# Fitting a minibinder to a LytTR-family regulator

How does a small helical protein grip a surface where greasy side chains and proline rings lie beside acidic groups? It has to cover the nonpolar patches while leaving each charge a partner or access to water. That is the problem posed by our target, a LytTR-family two-component transcriptional regulator from Fluviicola.

Here is the target sequence, possibly a single domain: MKILIVDDEKIARENCQMVLSLSGINELVVREADSVASALKEIADFDPDLLLLDIQLHDKSGFEILQTIAPRYIPTIFITAYNDFALKAFQVSALDYLLKPFDPSELIAALLKAHKRIQNDKILEQLDVFRQQFSPEEPKRIVLNTADVLHIAAIDDITYCLADGAYTHFFFVDRKEILVSKTLAHFEGIINSTHFIRTHQSYLVNMRHVTQFDKRNGGFLILPNGIEIPVSTRKKEEVLAHFKGSH

And here is our 65-residue starting binder: MKSPEEIFDEMLEKAKELGSKQLERLVLKTIKYFYDNGLGYNYLLYYKKVFEYYYEKFKKEKERQ

This is the structural model for those sequences.
């Protein structure tokens, strides 16, 4: 597991290194950065699996790193002196939020949780590659990992996705909605289908399920059961262009 | 060369003199972790270095009041 420690204080980085050596996690590779700029360089060069990230980095915010690498998501544990950013850490899907000074058991518990989640995500990714290699002509499917259950769904059965901060709601033709702790931008890259259009910052729509485009009141797509999906002004031409091939 | 018990006692007394409950809890939890996992003297010196850093930060903050 590759870990990048981002903190402008040498003592903080040394403390993290010491606790990592005590974690019992095998095959750790650790690098350090002391600024937003050096962290971005290390992210590009090292490709870390996990960030141990301080919020205050000289005169800049550690959140700038996450904003700059978007839509790329890197699992993150915040380690900081500031207790008033916990809500914002949750909104960016941070795995944990630790206040300095911490005892070794606090960081080790967070690392073990992060390690388990990162290993589980790698297993799911390997299963998807295997299935695609085995049967490339089968209907495309997606794995939706929730807290309790792995859901395997056909991409064509998704009617639309709704952004909810760091979470995404998946709606389907004939099954209950599924909530996943990944951003809509993450899934937009995975789905990679010409039938899905990001009609709005909060909506990704499967155009195969659209029954009407209502041009009134700013423009809405109509899905089965009368569900209305907004289309941003910027996206109207793209949506209309999708329908031109049917004439 | 000081014993681990002497080093921990010194850190705990400094935290009590400063009146920092946060540092007291840090020292007590670190003592527990050290003995529960049979850690060596080099790790104790690392924890002492970390403690002294935060002790000076909190002392400096208290002096501004």
């Amino acid at each position: 597991m590759k870990i990048l420690i981002v903190d402008d204080e040498k003592i903080a980085r040394e403390n993290c290194q010491m606790v990592l050596s005590l974690s019992g996690i095998n095959e750790l590779v650790v690098r350090e950065a002391d600024s937003v700029a050096s962290a971005l360089k290390e992210i590009a060069d090292f490709d870390p699996d996990l960030l141990l990230l301080d919020i205050q980095l000289h005169d800049k915010s550690g959140f700038e790193i996450l904003q700059t690498i978007a839509p790329r998501y890197i699992p993150t544990i915040f380690i900081t002196a500031y207790n008033d950013f916990a809500l914002k850490a949750f909104q960016v899907s941070a795995l944990d939020y630790l206040l300095k000074p911490f005892d070794p058991s606090e960081l080790i518990a967070a690392l073990l949780k992060a390690h388990k989640r990162i290993q589980n995500d790698k297993i799911l990714e390997q299963l998807d590659v295997f299935r695609q290699q085995f049967s490339p002509e089968e209907p495309k499917r997606i794995v939706l990992n929730t807290a309790d259950v792995l859901h395997i769904a056909a991409i064509d059965d998704i009617t639309y996705c709704l952004a909810d901060g760091a979470y995404t709601h998946f709606f389907f033709v004939d099954r209950k909605e599924i909530l996943v702790s990944k951003t809509l931008a993450h899934f937009e890259g995975i789905i990679n289908s010409t039938h899905f259009i990001r009609t709005h910052q909060s909506y990704l729509v499967n155009m195969r399920h659209v029954t009407q485009f209502d041009k009134r009141n700013g423009g809405f797509l109509i899905l089965p059961n009368g569900i209305e999906i907004p289309v941003s002004t910027r996206k109207k031409e793209e949506v209309l262009a999708h329908f031109k091939g049917s004439h | 060369m000081k014993s681990p018990e002497e080093i921990f006692d010194e850190m705990l007394e400094k935290a009590k003199e400063l009146g920092s409950k946060q540092l007291e809890r840090l020292v007590l939890k670190t003592i527990k972790y050290f003995y529960d996992n049979g850690l060596g003297y080099n790790y104790l010196l690392y924890y002492k270095k970390v403690f002294e850093y935060y002790y000076e930060k909190f002392k400096k903050e208290k002096e501004r009041q």

No experiment stands behind these structures or binding outcomes; all are predictions. Each step modifies the best design so far, which we call the reference. Residues belong to the binder unless marked as the target's.

## 1. Y47S+Y54F

Following Y47S+Y54F, predicted binding is weaker than the reference's. On helix 3, Y47 rests against target M18 and P104, and Y54 against target K100 and P101. Losing a ring and a hydroxyl could loosen that cover, but the variant cannot be placed reliably.

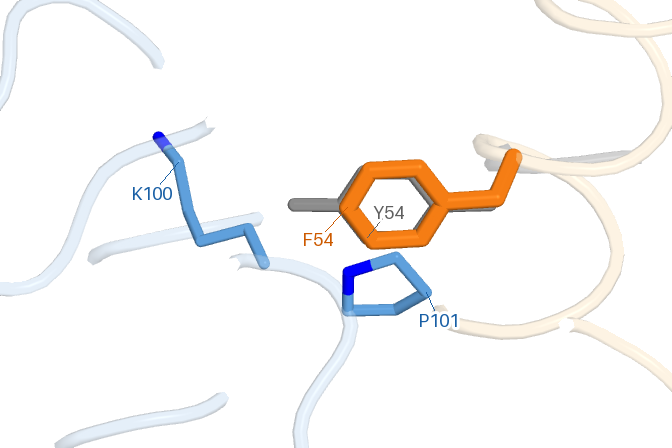
Y54F overlaid on the earlier pose near target K100 and P101, with the old side chain gray, the new orange and target residues blue. Only one of the repeated predictions is pictured each time, with dashes for its possible hydrogen bonds; the text follows the consensus of the predictions, so the two can differ.

## 2. K49D+Y53W

Here's what K49D+Y53W does: it lowers predicted affinity. K49 forms a salt bridge with target E14, and Y53 hydrogen-bonds to target E9. The new geometry is uncertain, though aspartate plausibly turns attraction into repulsion.

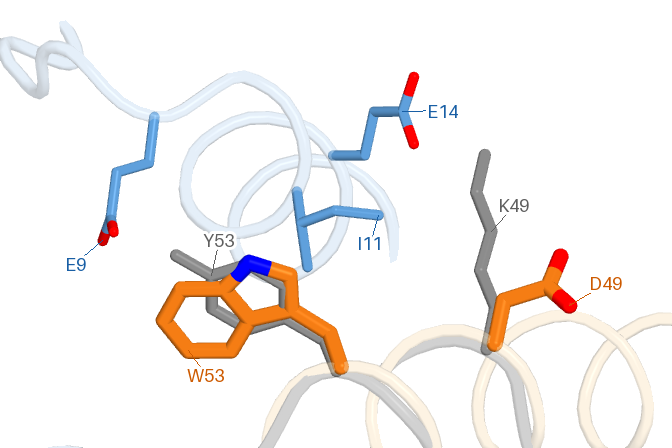
Y53W and K49D overlaid on the earlier pose near target E9, I11 and E14.

## 3. Y33W+Y54F

As for Y33W+Y54F, the modelled binder ends up binding worse. Y33, on helix 2, lies against target P104 and I108. Tryptophan may crowd them, but Y54 also loses its hydroxyl, and we have no dependable structure to consult.

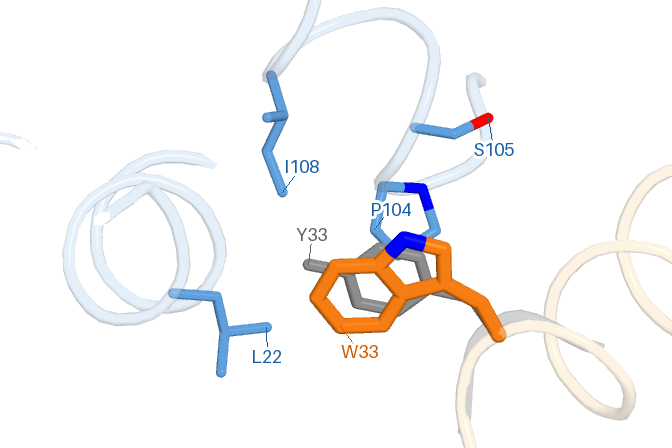
Y33W overlaid on the earlier pose near target L22, P104, S105 and I108.

## 4. K29A+K57L

The prediction for K29A+K57L is impaired binding, so the start remains our reference. K29 pairs with target D103, and K57 with target E9. Neither replacement can form a salt bridge, although how this variant sits is unclear.

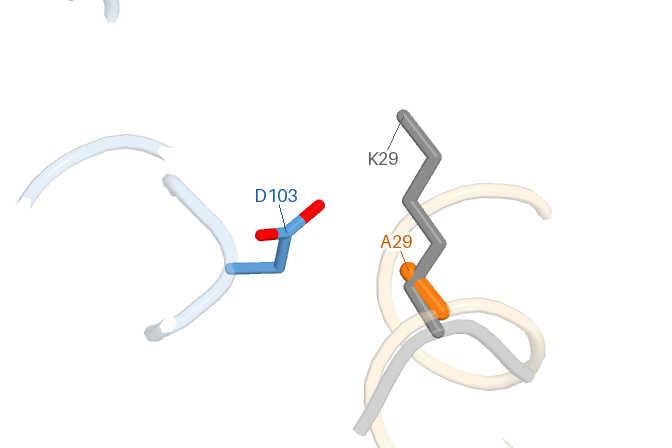
K29A beside target D103.

## 5. L26Y+K29G

Following L26Y+K29G, the target is predicted to be bound far better, and we keep both changes. Tyrosine covers target P101, F102 and D103, as leucine does, while glycine gives up the salt bridge to that aspartate. Elsewhere, L23 reaches target P101 and E61 hydrogen-bonds to target Y82, while L39 leaves target L22. Perhaps the broader ring settles in beside a smaller neighbor, but we cannot divide the credit.

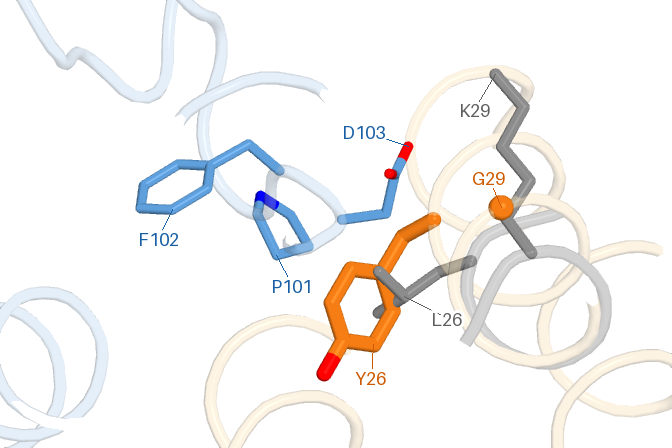
L26Y and K29G beside target P101, F102 and D103.

## 6. Y33F+Y47F

Here's what Y33F+Y47F does: it raises computed affinity, giving a new reference. F33 keeps target P104 and I108 and adds target L22 and S105. F47 touches target M18 as well as P104. Shedding hydroxyls probably makes this largely nonpolar patch cheaper to bury.

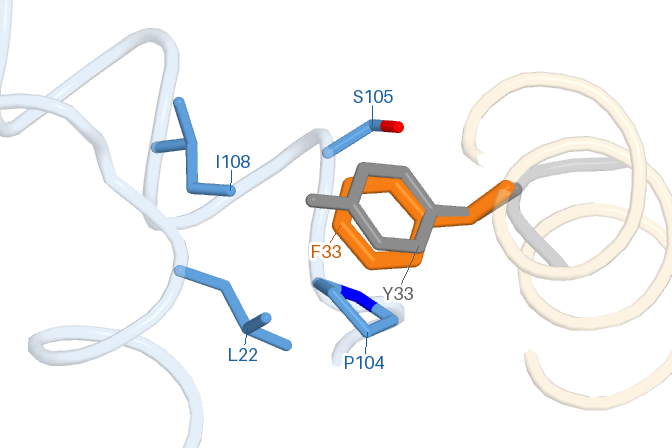
Y33F beside target L22, P104, S105 and I108.

## 7. G29Y+Y53R

As for G29Y+Y53R, predicted binding ends up worse. Y29 presses on target D103, which glycine only grazes. R53 swaps tyrosine's hydrogen bond and packing at target E9 for a salt bridge. Crowding or the lost ring may outweigh the charge pair.

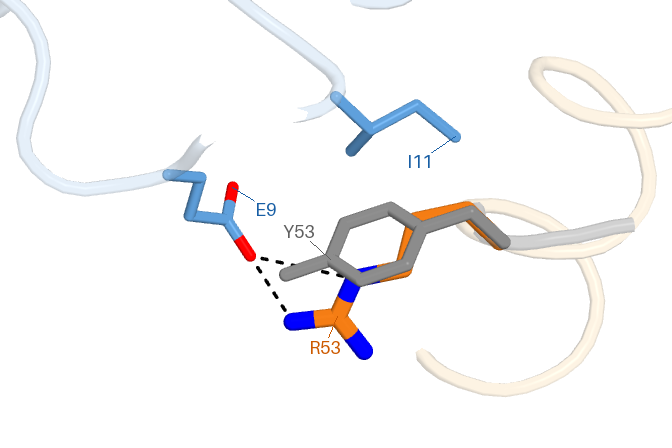
Y53R beside target E9 and I11.

## 8. Q22I+F33T

For Q22I+F33T, the model reports impaired binding. Isoleucine cannot reproduce Q22's hydrogen bonds to the target backbone at L99 and P101. Small, polar T33 retains only target P104, and Y26 and F47 also lose packing. Either change could be responsible.

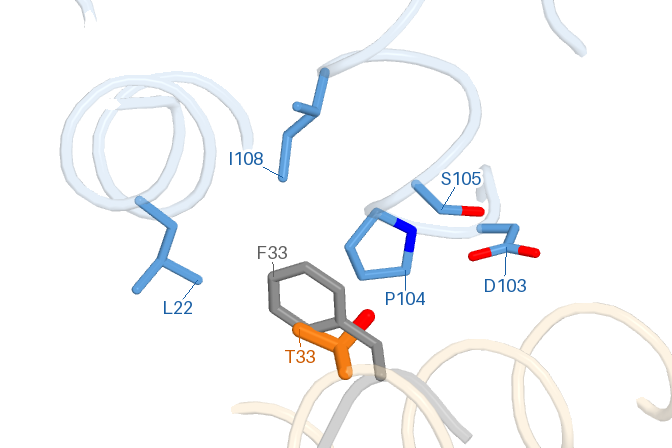
F33T beside target L22, D103, P104, S105 and I108.

## 9. Y46H+F58D

Following Y46H+F58D, we expect tighter binding, and both changes carry forward. Where Y46 touches only target M18, histidine adds target E14 and N15, hydrogen-bonding to the latter. D58 gives up phenylalanine's contact with target P101. A better polar match at 46 may outweigh that loss.

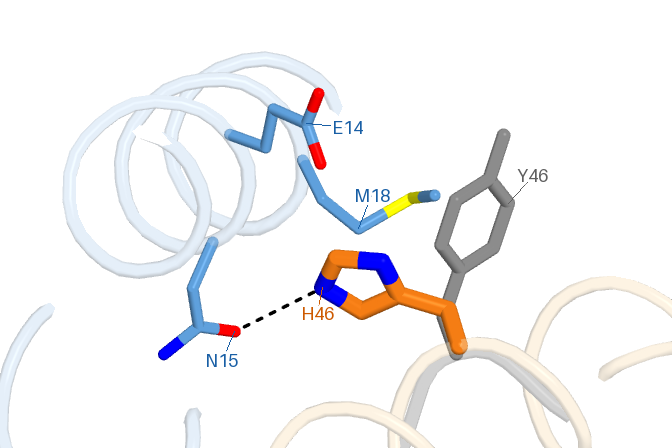
Y46H beside target E14, N15 and M18.

## 10. Y26L+G29M

Here's what Y26L+G29M does: it sharply lowers predicted affinity. Leucine misses target F102, while methionine leans on target D103. Q22 trades its backbone bonds for one to target K100, and L23 leaves target P101. Moving bulk from 26 to 29 seems to reseat helix 2.

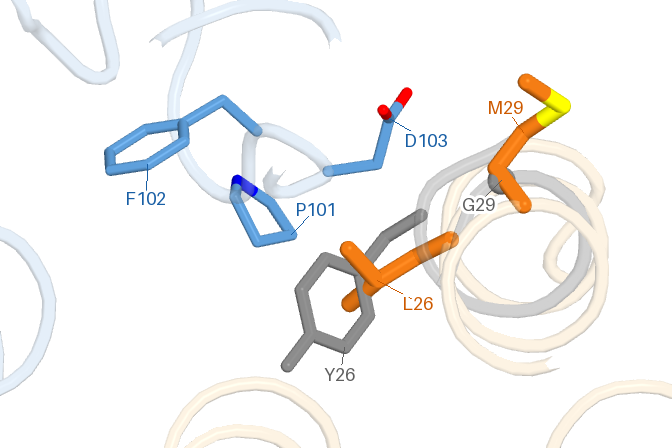
Y26L and G29M beside target P101, F102 and D103.

## 11. L39N+V50Q

As for L39N+V50Q, modelled binding ends up weaker. Loop residue L39 is back against target L22 in this reference, and asparagine scarcely reaches it. Q50 stays on target N15 but exchanges valine's packing on target I11 for a backbone hydrogen bond. Both positions may prefer nonpolar cover.

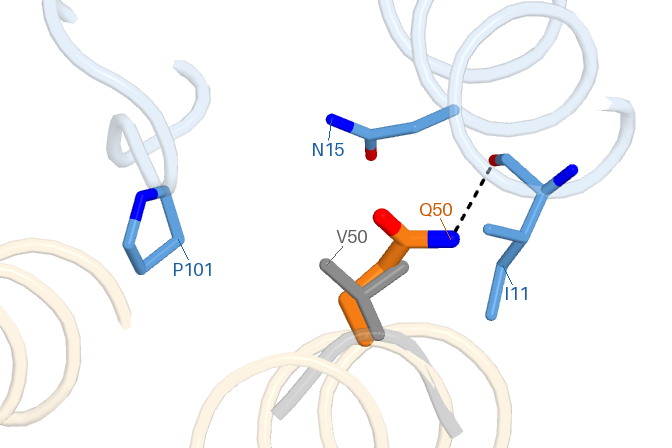
V50Q beside target I11, N15 and P101.

## 12. L23R+L39F

The prediction for L23R+L39F is severely impaired binding. Arginine loses leucine's hold on target P101, whose ring offers a charge no partner. Yet F39 keeps target L22, and F47 and Y54 gain contacts, so the interface only partly explains the drop.

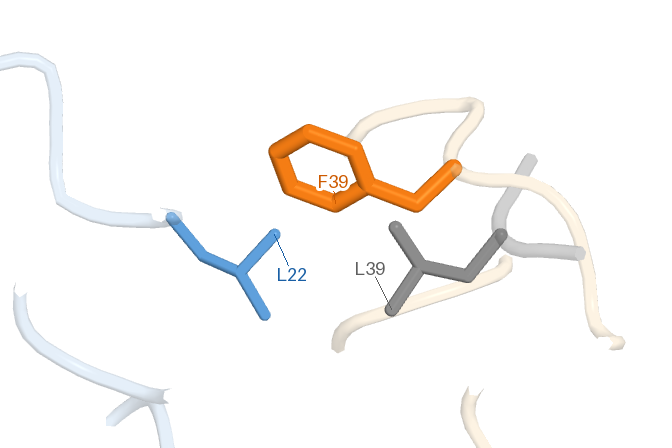
L39F beside target L22.

## 13. R25H+F33I

Following R25H+F33I, predicted binding is about the same, and the reference stands. R25 only brushes target D103, whereas histidine packs there and hydrogen-bonds to target E106. I33 keeps target L22 and P104 but loses target I108, while Y26 and F47 shed contacts. Gains and losses may cancel.

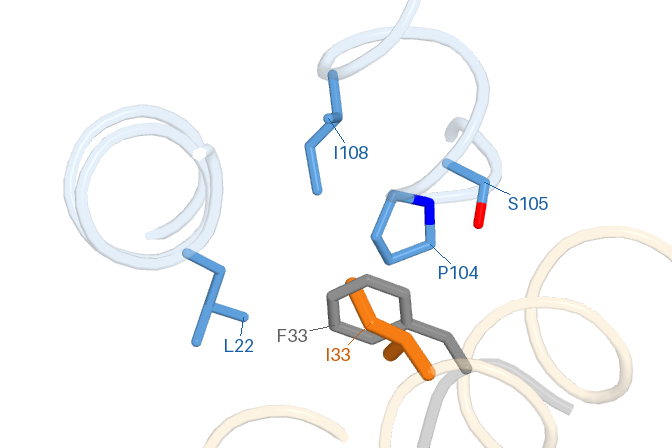
F33I beside target L22, P104, S105 and I108.

## 14. Y43P+H46K

Here's what Y43P+H46K does: it lowers computed affinity. Proline surrenders most of Y43's contact with target M18 and L22, and may disturb helix 3. Lysine keeps only target M18, losing histidine's hydrogen bond without pairing with target E14.

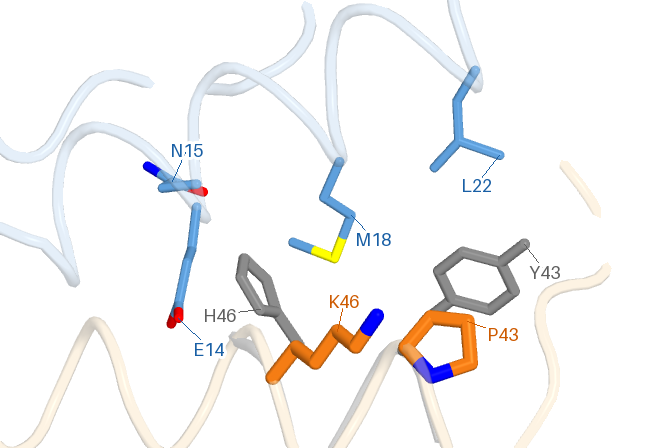
H46K and Y43P beside target E14, N15, M18 and L22.

## 15. Q22E+Y54L

As for Q22E+Y54L, predicted binding ends up far worse. Glutamate lacks glutamine's donor group, and the hydrogen bonds to the target backbone vanish. L54 keeps target P101 but loses target K100. Both losses probably loosen the hold on this loop.

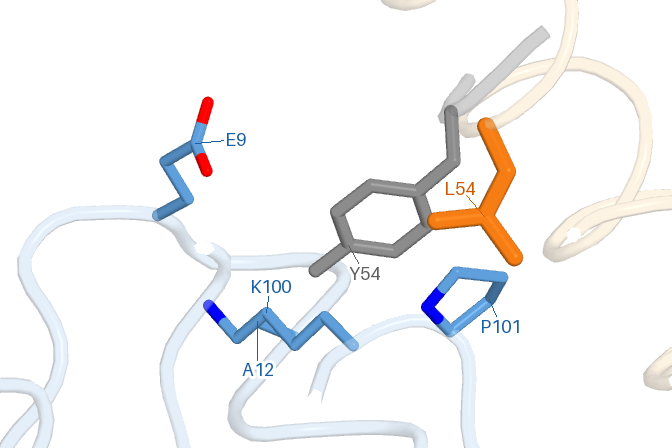
Y54L beside target E9, A12, K100 and P101.

## 16. Y26W+V50W

For Y26W+V50W, the model reports greatly impaired binding. W26 hydrogen-bonds to the backbone of target F102 but packs only against target P101. W50 spreads beyond target I11 and N15 onto target E14 and M18. Meanwhile, Q22's backbone bonds and L23's packing disappear, suggesting that the large rings displace their neighbors.

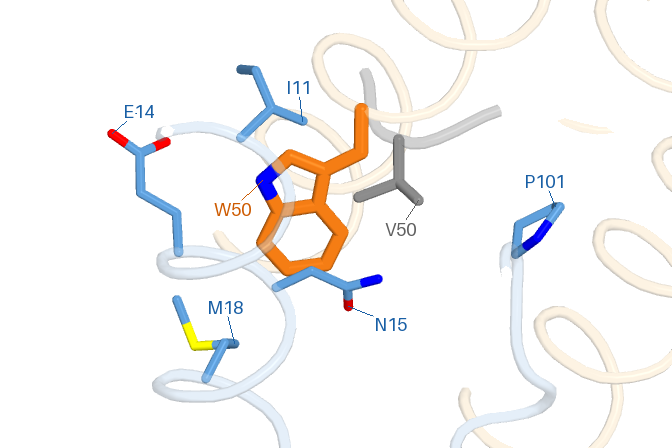
V50W beside target I11, E14, N15, M18 and P101.

## What this target asks of a binder

Our best design comes from step 9 and carries L26Y+K29G+Y33F+Y46H+Y47F+F58D. It is predicted to bind far better than the start, with a confidently modelled interface.

Here is its sequence: MKSPEEIFDEMLEKAKELGSKQLERYVLGTIKFFYDNGLGYNYLLHFKKVFEYYYEKDKKEKERQ

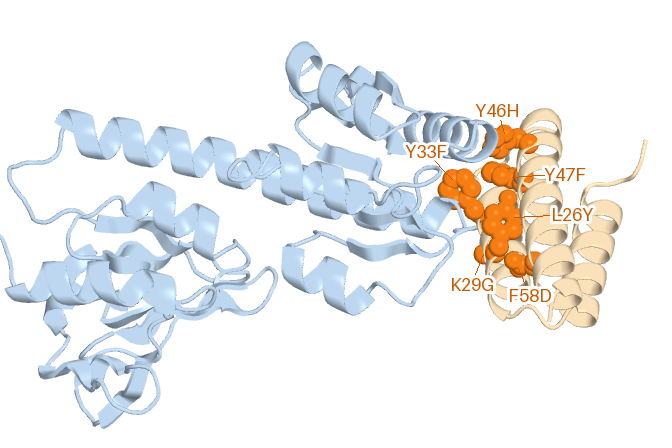
The final complex, with the target pale blue, the binder pale orange and side chains that differ from the start as orange spheres.

Because changes come in pairs, our preferences for single positions are inferences. Along the target loop from L99 to D103, the predictions favor a hydrogen-bond donor at binder position 22, leucine at 23, and tyrosines at 26 and 54, with glycine at 29. Over target M18, L22, P104 and I108, they favor nonpolar cover from the binder's F33, L39, Y43 and F47.

Around target E9, I11, E14 and N15, they favor mixed chemistry: hydrogen bonds from H46 and Y53, a compact V50, and salt bridges from K49 and K57.

They disfavor tryptophan at the positions tried, acids at 22 or 49, arginine at 23, bulk at 29, proline at 43, and small polar groups on the greasy patch. Above all, they favor keeping Q22 and L23 seated on the target loop, since every large predicted loss disturbs at least one of them.